The target is the ATP synthase F1 complex delta/epsilon subunit N-terminal domain-containing protein from Kiritimatiellales.

Target sequence: MAKLLRVKLITPQEVAFDGTAVAVTIPAETGEMQVYQGHIPVLARIIKGIIRIENSKTFVVCFQADEGFFRVTPDEVSLLVDQVTPMSSGRS

Starting nanobody, numbered sequentially along the chain: QVQLVESGGGLVQAGDSLRVSCAGSGFIFRNYVLGWFRQAPGKEREFVASIYFNGDADYADSVRGRFTISRDNAESMMYLQMNSLKPEDTAVYYCAAGPYGLGETSPAERYDYWGQGTQVTVSS

A model of the two together, with the target as the first chain:
Amino acid sequence: MAKLLRVKLITPQEVAFDGTAVAVTIPAETGEMQVYQGHIPVLARIIKGIIRIENSKTFVVCFQADEGFFRVTPDEVSLLVDQVTPMSSGRS
Amino acid sequence: QVQLVESGGGLVQAGDSLRVSCAGSGFIFRNYVLGWFRQAPGKEREFVASIYFNGDADYADSVRGRFTISRDNAESMMYLQMNSLKPEDTAVYYCAAGPYGLGETSPAERYDYWGQGTQVTVSS
């Protein structure tokens, strides 16, 4: 059974994603970072790039994102970015 | 101003098919998860189906295999094709829009925008 993260992706205009995921891939300033449930706490900057969110059915939503920051706890990922656009999404 | 307007409801007999439609305006259609909910008299509003910009969809167990959700982002339209209708499908059907990450288990409160509903009545 996959353990789940709570994920919220927010811009000044709206909440772009609000749900659960098994993995989040983030273009962090220190390099691309993939987060699963149980990850150690992180607070870091997001650079312009692709945020990838995978849910429990391997459903994937990707967002083109501008700069921002994100916070990870073992059960949650919060991402605050200036702008996002949903792009690819798919079933695996 | 964001608007969602449903149409296509009506009275049908059990076993019939019906297609309801939702027209969206005042927003970029593909940027939202779209959904259908329904509410029968005296009951709570319940999830029916939801769909992402690319066609990926979720369905309530009670309609899976009978109902098909679809969307046309270029025309700002969403549809619900309802086949093999039963009297228990009788309800007001609402279209809704909300953030990505919504699906079958998401409560109605997580959707930001709502239409006024269209009545579907299935007689036995």

All structures and binding effects described here are predicted by computation, and none has been measured.

The first step is L34M, in the binder's CDR1, and one would expect this variant to bind more tightly than the starting design. Neither leucine nor methionine keeps up a contact with the target, so the interface does not explain the gain. The more flexible methionine may settle better within the nanobody itself. M34 is carried forward.

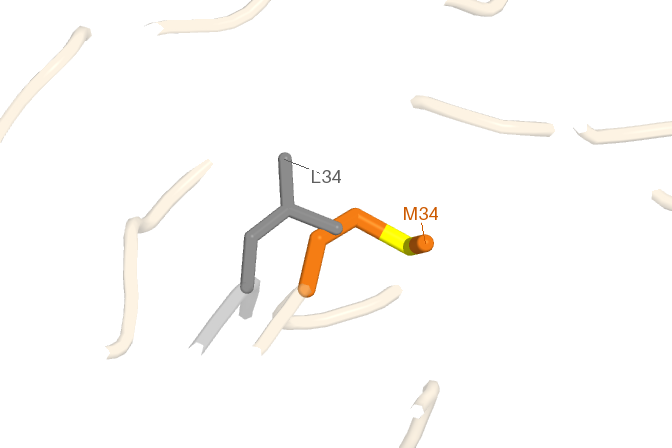
L34M, with no target residue near enough to draw; close-ups show the old side chain in gray, the new one in orange and target residues in blue. These views use one predicted model apiece and draw its polar contacts as dashes; only those that persist from model to model count as bonds in the text.

Following R30N in CDR1 and P99N in CDR3, made together, predicted binding falls far below that of the best design so far. Before the swaps, R30 hydrogen-bonds to the backbone of target P86, and P99 rests against target V15, F17 and D18. Afterwards the binder cannot be placed reliably. Asparagine has neither arginine's reach nor proline's rigid, nonpolar ring, so either swap could be responsible.

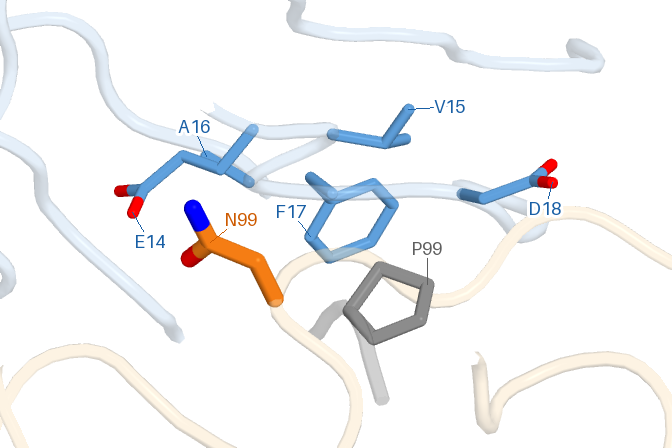
P99N overlaid on the earlier pose, beside target residues E14 to D18.

The R110K variant, altered in CDR3, shows much poorer predicted binding. R110 forms a salt bridge with target D18 and a hydrogen bond to its backbone, whereas the lysine variant has no dependable bound structure. Lysine keeps the positive charge, so charge alone seems insufficient. Arginine's flat guanidinium group can donate hydrogen bonds in several directions, which may let it hold both parts of D18.

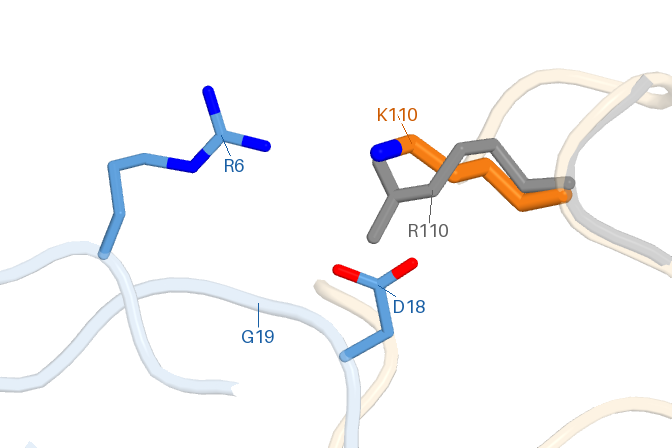
R110K overlaid on the earlier pose, with target R6, D18 and G19.

Should the binder carry both G101L and R110D in CDR3, its affinity is expected to fall sharply. G101 only grazes target F17, D18 and G19, and a leucine may crowd that spot. Aspartate at 110 would offer target D18 a like charge in place of its salt-bridge partner. The modelled complex becomes uncertain, and the two effects cannot be separated.

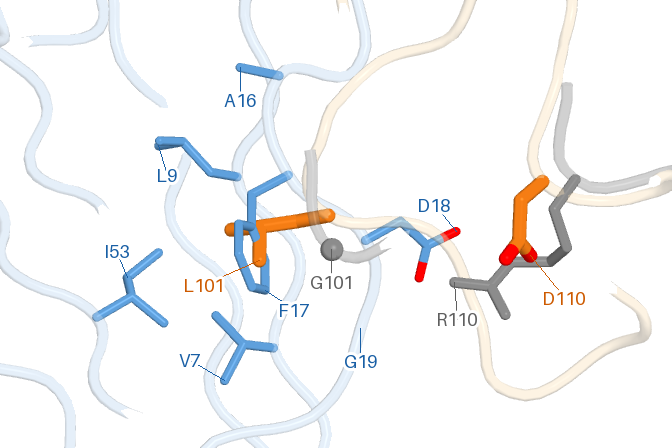
G101L and R110D overlaid on the earlier pose, with target residues including F17, D18 and G19.

In the computational screen, the CDR3 swap E104Y is predicted to weaken binding greatly. E104 has no lasting contact with the target, yet the tyrosine variant finds no clear way to sit on it. The contacts offer no explanation, although a bulky ring might disturb the shape of the loop.

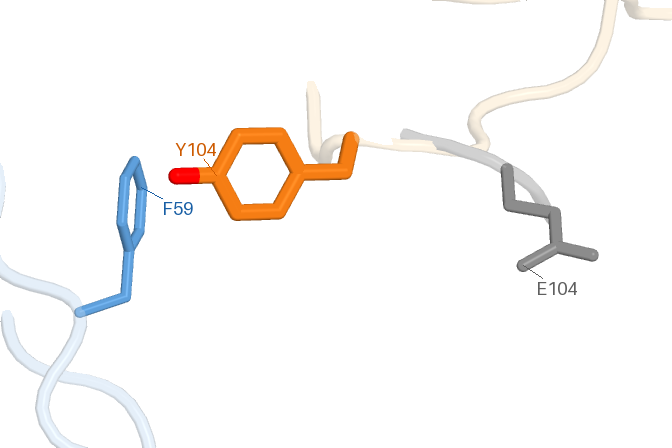
E104Y overlaid on the earlier pose, near target F59.

One would expect R110A to bind far more weakly than the best design so far. Alanine's methyl group can supply neither the salt bridge nor the hydrogen bond to target D18, and no trustworthy arrangement emerges. Taken with the lysine result, this suggests that the design depends on arginine's particular reach and geometry.

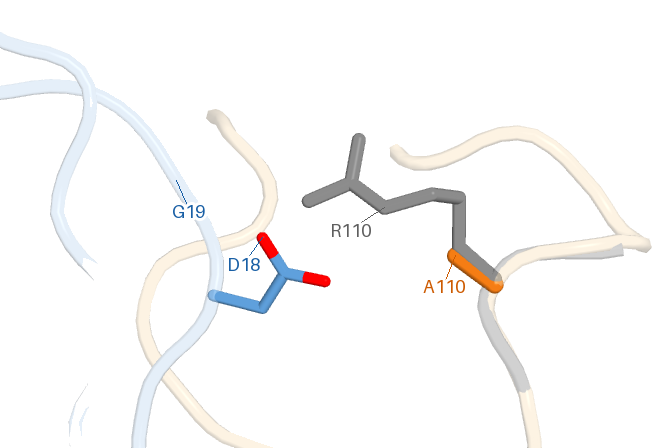
R110A overlaid on the earlier pose, beside target D18 and G19.

Following Y52T, in CDR2, predicted binding is greatly reduced. The tyrosine lies against target F59 and V61, a nonpolar patch well suited to an aromatic ring. With threonine the placement of the binder is doubtful, probably because so short a side chain leaves that patch uncovered.

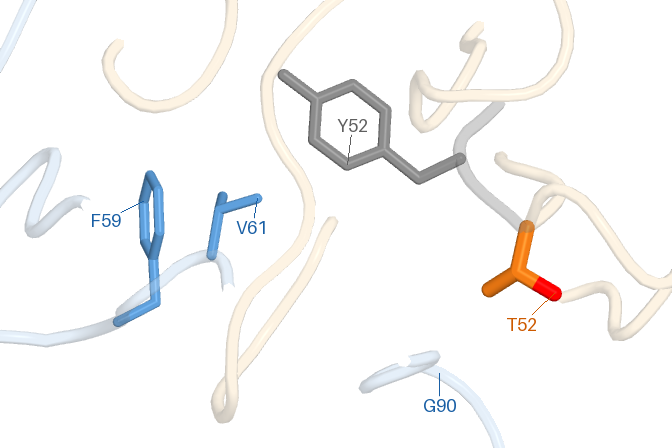
Y52T, with target F59, V61 and G90.

The D56G variant, also changed in CDR2, shows much poorer binding in the prediction. D56 leans on target F59, and without its side chain there is no convincing model of the complex. Glycine both removes that contact and loosens the backbone, and either effect might unsettle the loop.

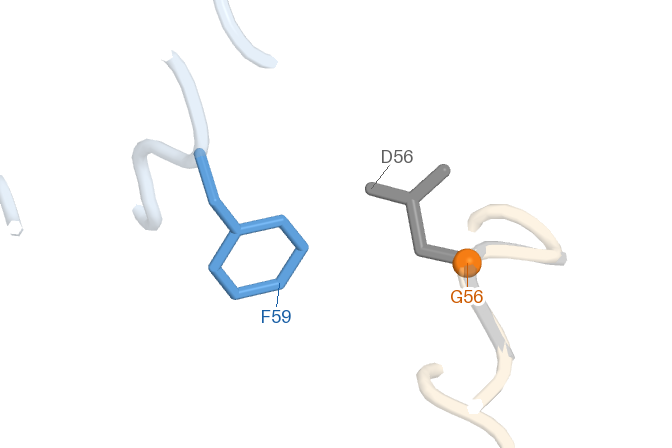
D56G overlaid on the earlier pose, next to target F59.

Should the binder carry Y100T in CDR3, its predicted affinity drops steeply. The backbone of Y100 hydrogen-bonds to the backbone of target A16 and D18, much as neighbouring strands pair in a sheet, while its side chain nestles among target F17, F63 and P86. Threonine could in principle make the same backbone bonds, yet the variant cannot be positioned with confidence. The pairing apparently needs support from the tyrosine side chain.

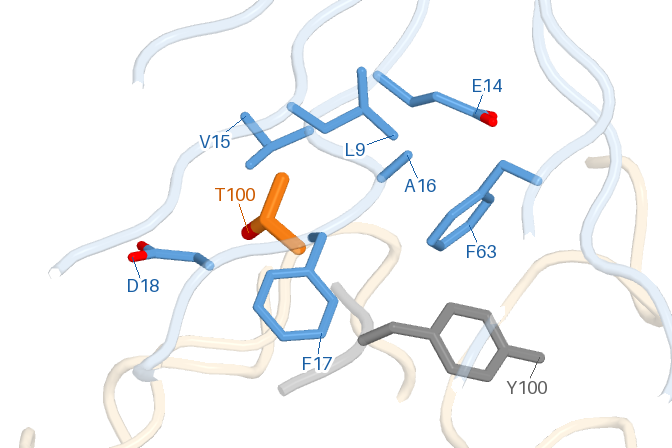
Y100T overlaid on the earlier pose, with target residues including A16, F17, D18 and F63.

The computation predicts that R30L in CDR1 and P99G in CDR3 together weaken binding severely, leaving no reliable complex to inspect. The leucine side chain cannot reproduce the hydrogen bond from R30 to the backbone of target P86. Glycine removes the ring that meets target V15, F17 and D18, and turns a stiff position into a flexible one. Again, neither swap can be blamed individually.

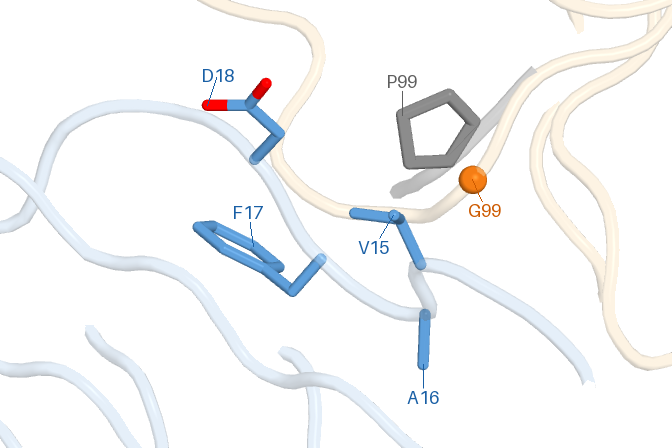
P99G overlaid on the earlier pose, alongside target V15 to D18.

One would expect the CDR2 variant F53R to bind much more weakly than the best design so far. F53 lies across target P86, M87 and S88, and with arginine the binding mode is unresolved. A flexible, charged side chain is probably a poor substitute for a flat, nonpolar ring on this stretch of strand.

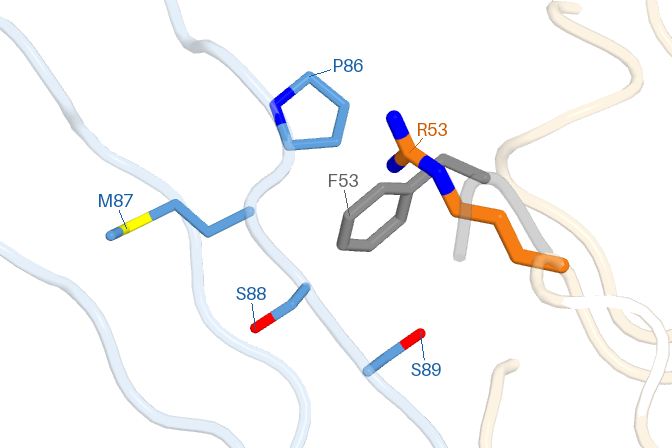
F53R, with target P86 to S89.

Following I28N and Y32R, both in CDR1, predicted binding is enhanced. Position 28 makes no persistent target contact before or after. Y32 only brushes target Q13 and E14, whereas R32 forms a salt bridge with E14 and a hydrogen bond to the backbone of V15. Elsewhere, binder Y52 gains contact with target S89 and D56 gains a hydrogen bond to it, while binder N31 lets go of target P86 and D56 leaves F59. The new charge pair is a plausible source of the gain, but neither swap is tested alone. Both are carried forward.

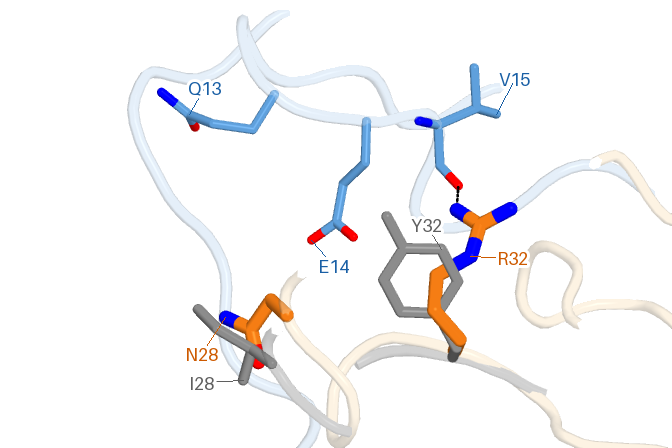
Y32R and I28N, with target Q13, E14 and V15.

The F53Y variant shows poorer predicted binding than this new best design. Tyrosine keeps the contact with target P86 but loses M87 and S88, and binder Y52 and D56 both lose their hold on target S89. The only addition is a hydroxyl, so its bulk or polarity seems to shift the ring, and perhaps the rest of CDR2 with it.

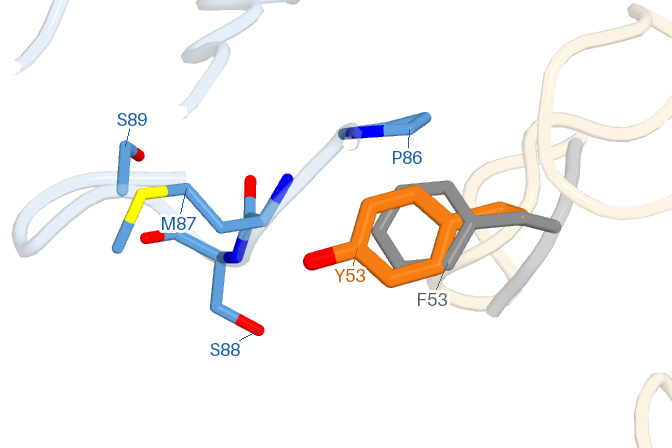
F53Y, beside target P86 to S89.

Should the binder carry P99K, its affinity is predicted to fall a long way. Lysine still touches target V15 and D18, but it loses F17, and binder R32 loses its hydrogen bond to the backbone of V15. Even a positive charge near D18 does not compensate. This swap isolates position 99, and suggests that proline's compact ring and fixed backbone matter in their own right.

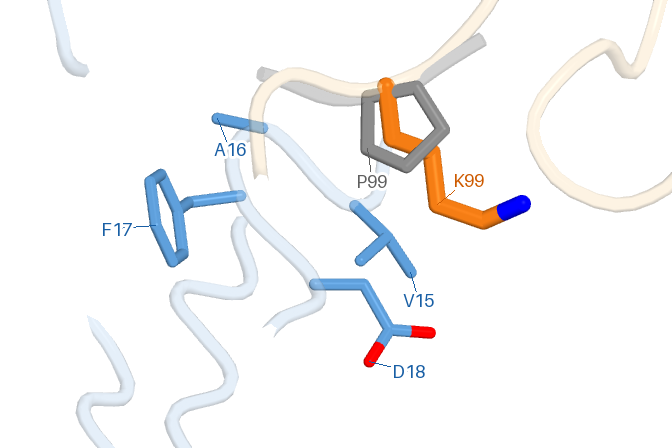
P99K, with target V15 to D18.

In the screen, T105Y in CDR3 is predicted to strengthen binding. Neither threonine nor tyrosine holds a contact with the target here, but binder Y52 and D56 both come to rest against R91, in a target loop. The benefit therefore looks indirect, perhaps a small adjustment in how the binder sits, and the contacts do not show how it arises. Y105 joins the best design so far.

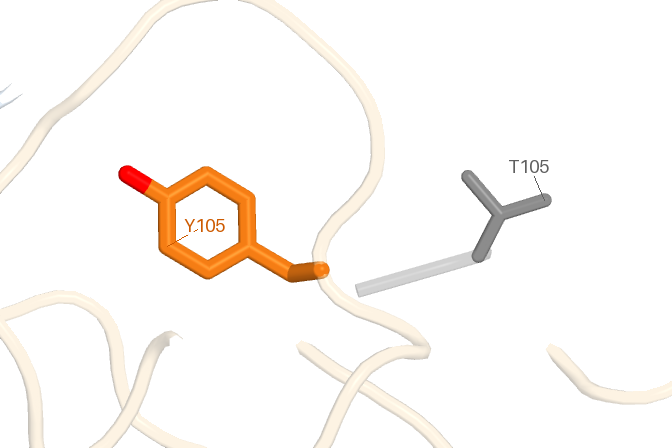
T105Y, with the previous binder overlaid on the new pose and no target residue close enough to draw.

One would expect F53H to bind far more weakly than that design. Histidine retains target P86 but gives up M87 and S88. Binder Y52 also loses target R91, and binder R110 ends up near the like charge of target R6. Arginine, tyrosine and histidine are all more polar than phenylalanine, so this position appears to favor a purely nonpolar ring.

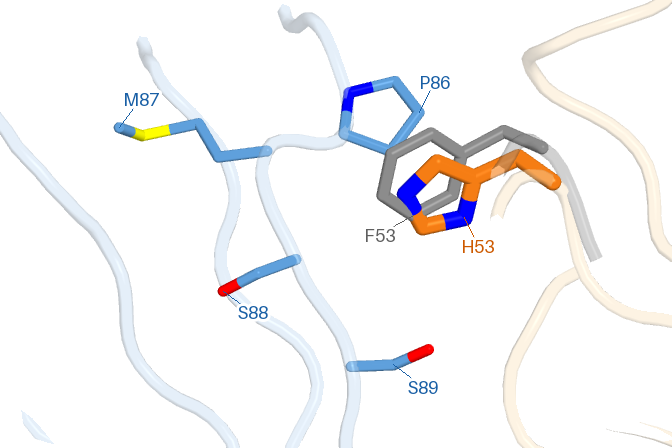
F53H, with target P86 to S89.

Following R30K in CDR1 together with Y100S in CDR3, predicted binding is sharply reduced, and the model no longer locates the binder with any certainty. By this stage R30 rests against target T85. Serine strips away the ring that meets target F17, F63 and P86. The earlier threonine result makes Y100S the likelier cause, although a contribution from R30K cannot be excluded.

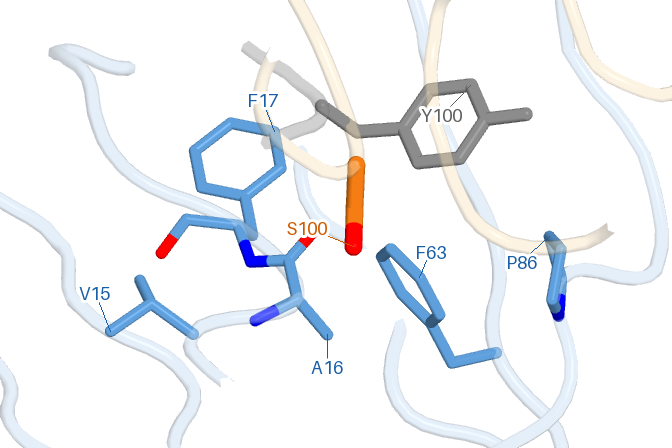
Y100S overlaid on the earlier pose, with target V15, A16, F17, F63 and P86.

The Y100F variant shows much poorer predicted binding. Phenylalanine keeps a ring that could meet target F17, F63 and P86, and a backbone that could pair with A16 and D18, yet no dependable complex results. The hydroxyl has no identified hydrogen-bond partner on the target, so the contacts do not explain the loss. Together with threonine and serine, this points to a need for the whole tyrosine, ring and hydroxyl alike.

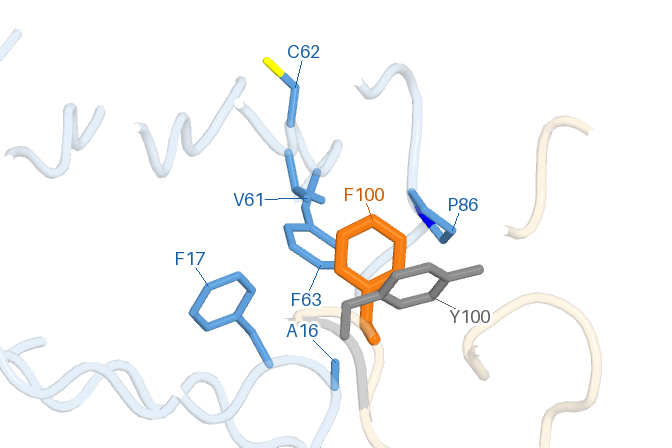
Y100F overlaid on the earlier pose, with target residues including F17, V61, F63 and P86.

Should the binder carry N54Q in CDR2, its affinity is expected to fall markedly. N54 hydrogen-bonds to target S89, whereas glutamine merely skims target V60, V61 and S89. The amide is the same, but one extra methylene probably carries it out of position.

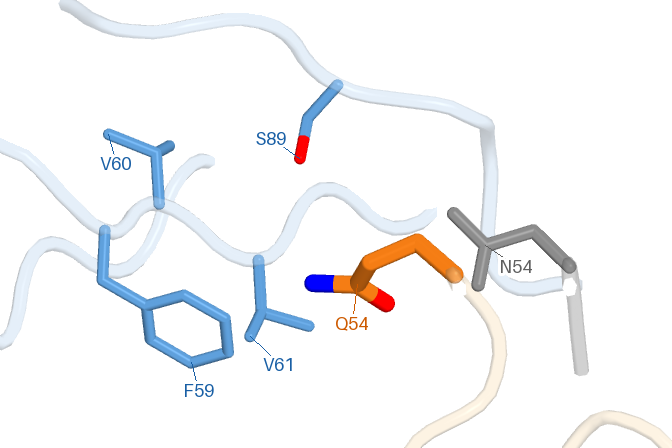
N54Q, with target F59, V60, V61 and S89.

The best design overall carries I28N, Y32R, L34M and T105Y. It is predicted to bind far better than the starting nanobody, and its interface is modelled with confidence.

Final sequence: QVQLVESGGGLVQAGDSLRVSCAGSGFNFRNRVMGWFRQAPGKEREFVASIYFNGDADYADSVRGRFTISRDNAESMMYLQMNSLKPEDTAVYYCAAGPYGLGEYSPAERYDYWGQGTQVTVSS

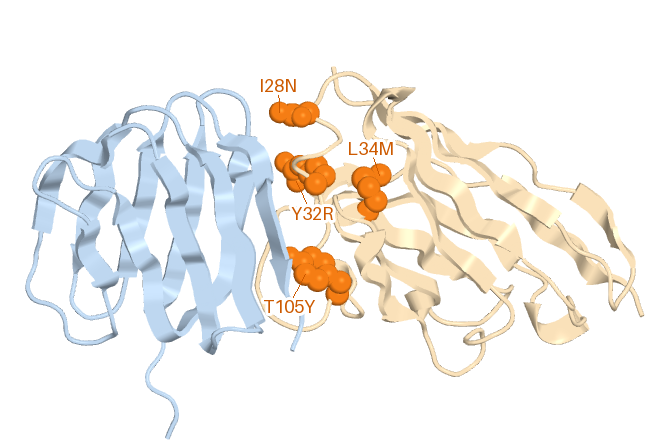
The final complex, with the target in pale blue, the binder in pale orange and the side chains that differ from the start as orange spheres.

What the predictions favor against this target is, first, a CDR3 that lies along the strand from V15 to D18. The binder needs a compact, rigid proline at 99 and a tyrosine at 100, whose backbone pairs with target A16 and D18 while its ring meets F17, F63 and P86. Beside them, binder L102 covers target F17, A21, I53 to N55, F59 and V60, although no swap tests it. Arginine is preferred at 110, even though its early bonds to target D18 are not among the contacts of the final model.

In CDR2, the predictions favor a nonpolar phenylalanine at 53 across target P86 to S88, the short polar side chains of N54 and D56 for hydrogen bonds to S89, and a tyrosine at 52 against S89 and R91. In CDR1, R30 rests on target T85, and N31 hydrogen-bonds to target E14 and the backbone of V84. R32 is favored in company with N28, but its salt bridge to E14 does not feature in the final model either.

The changes to avoid are shrinking the aromatic residues, making position 53 more polar, replacing P99, and introducing glycine at 56 or tyrosine at 104. Even conservative swaps such as R110K, Y100F and N54Q are predicted to be costly. The predicted gains all come from positions that start with little or no target contact, with the residues of the original interface left in place.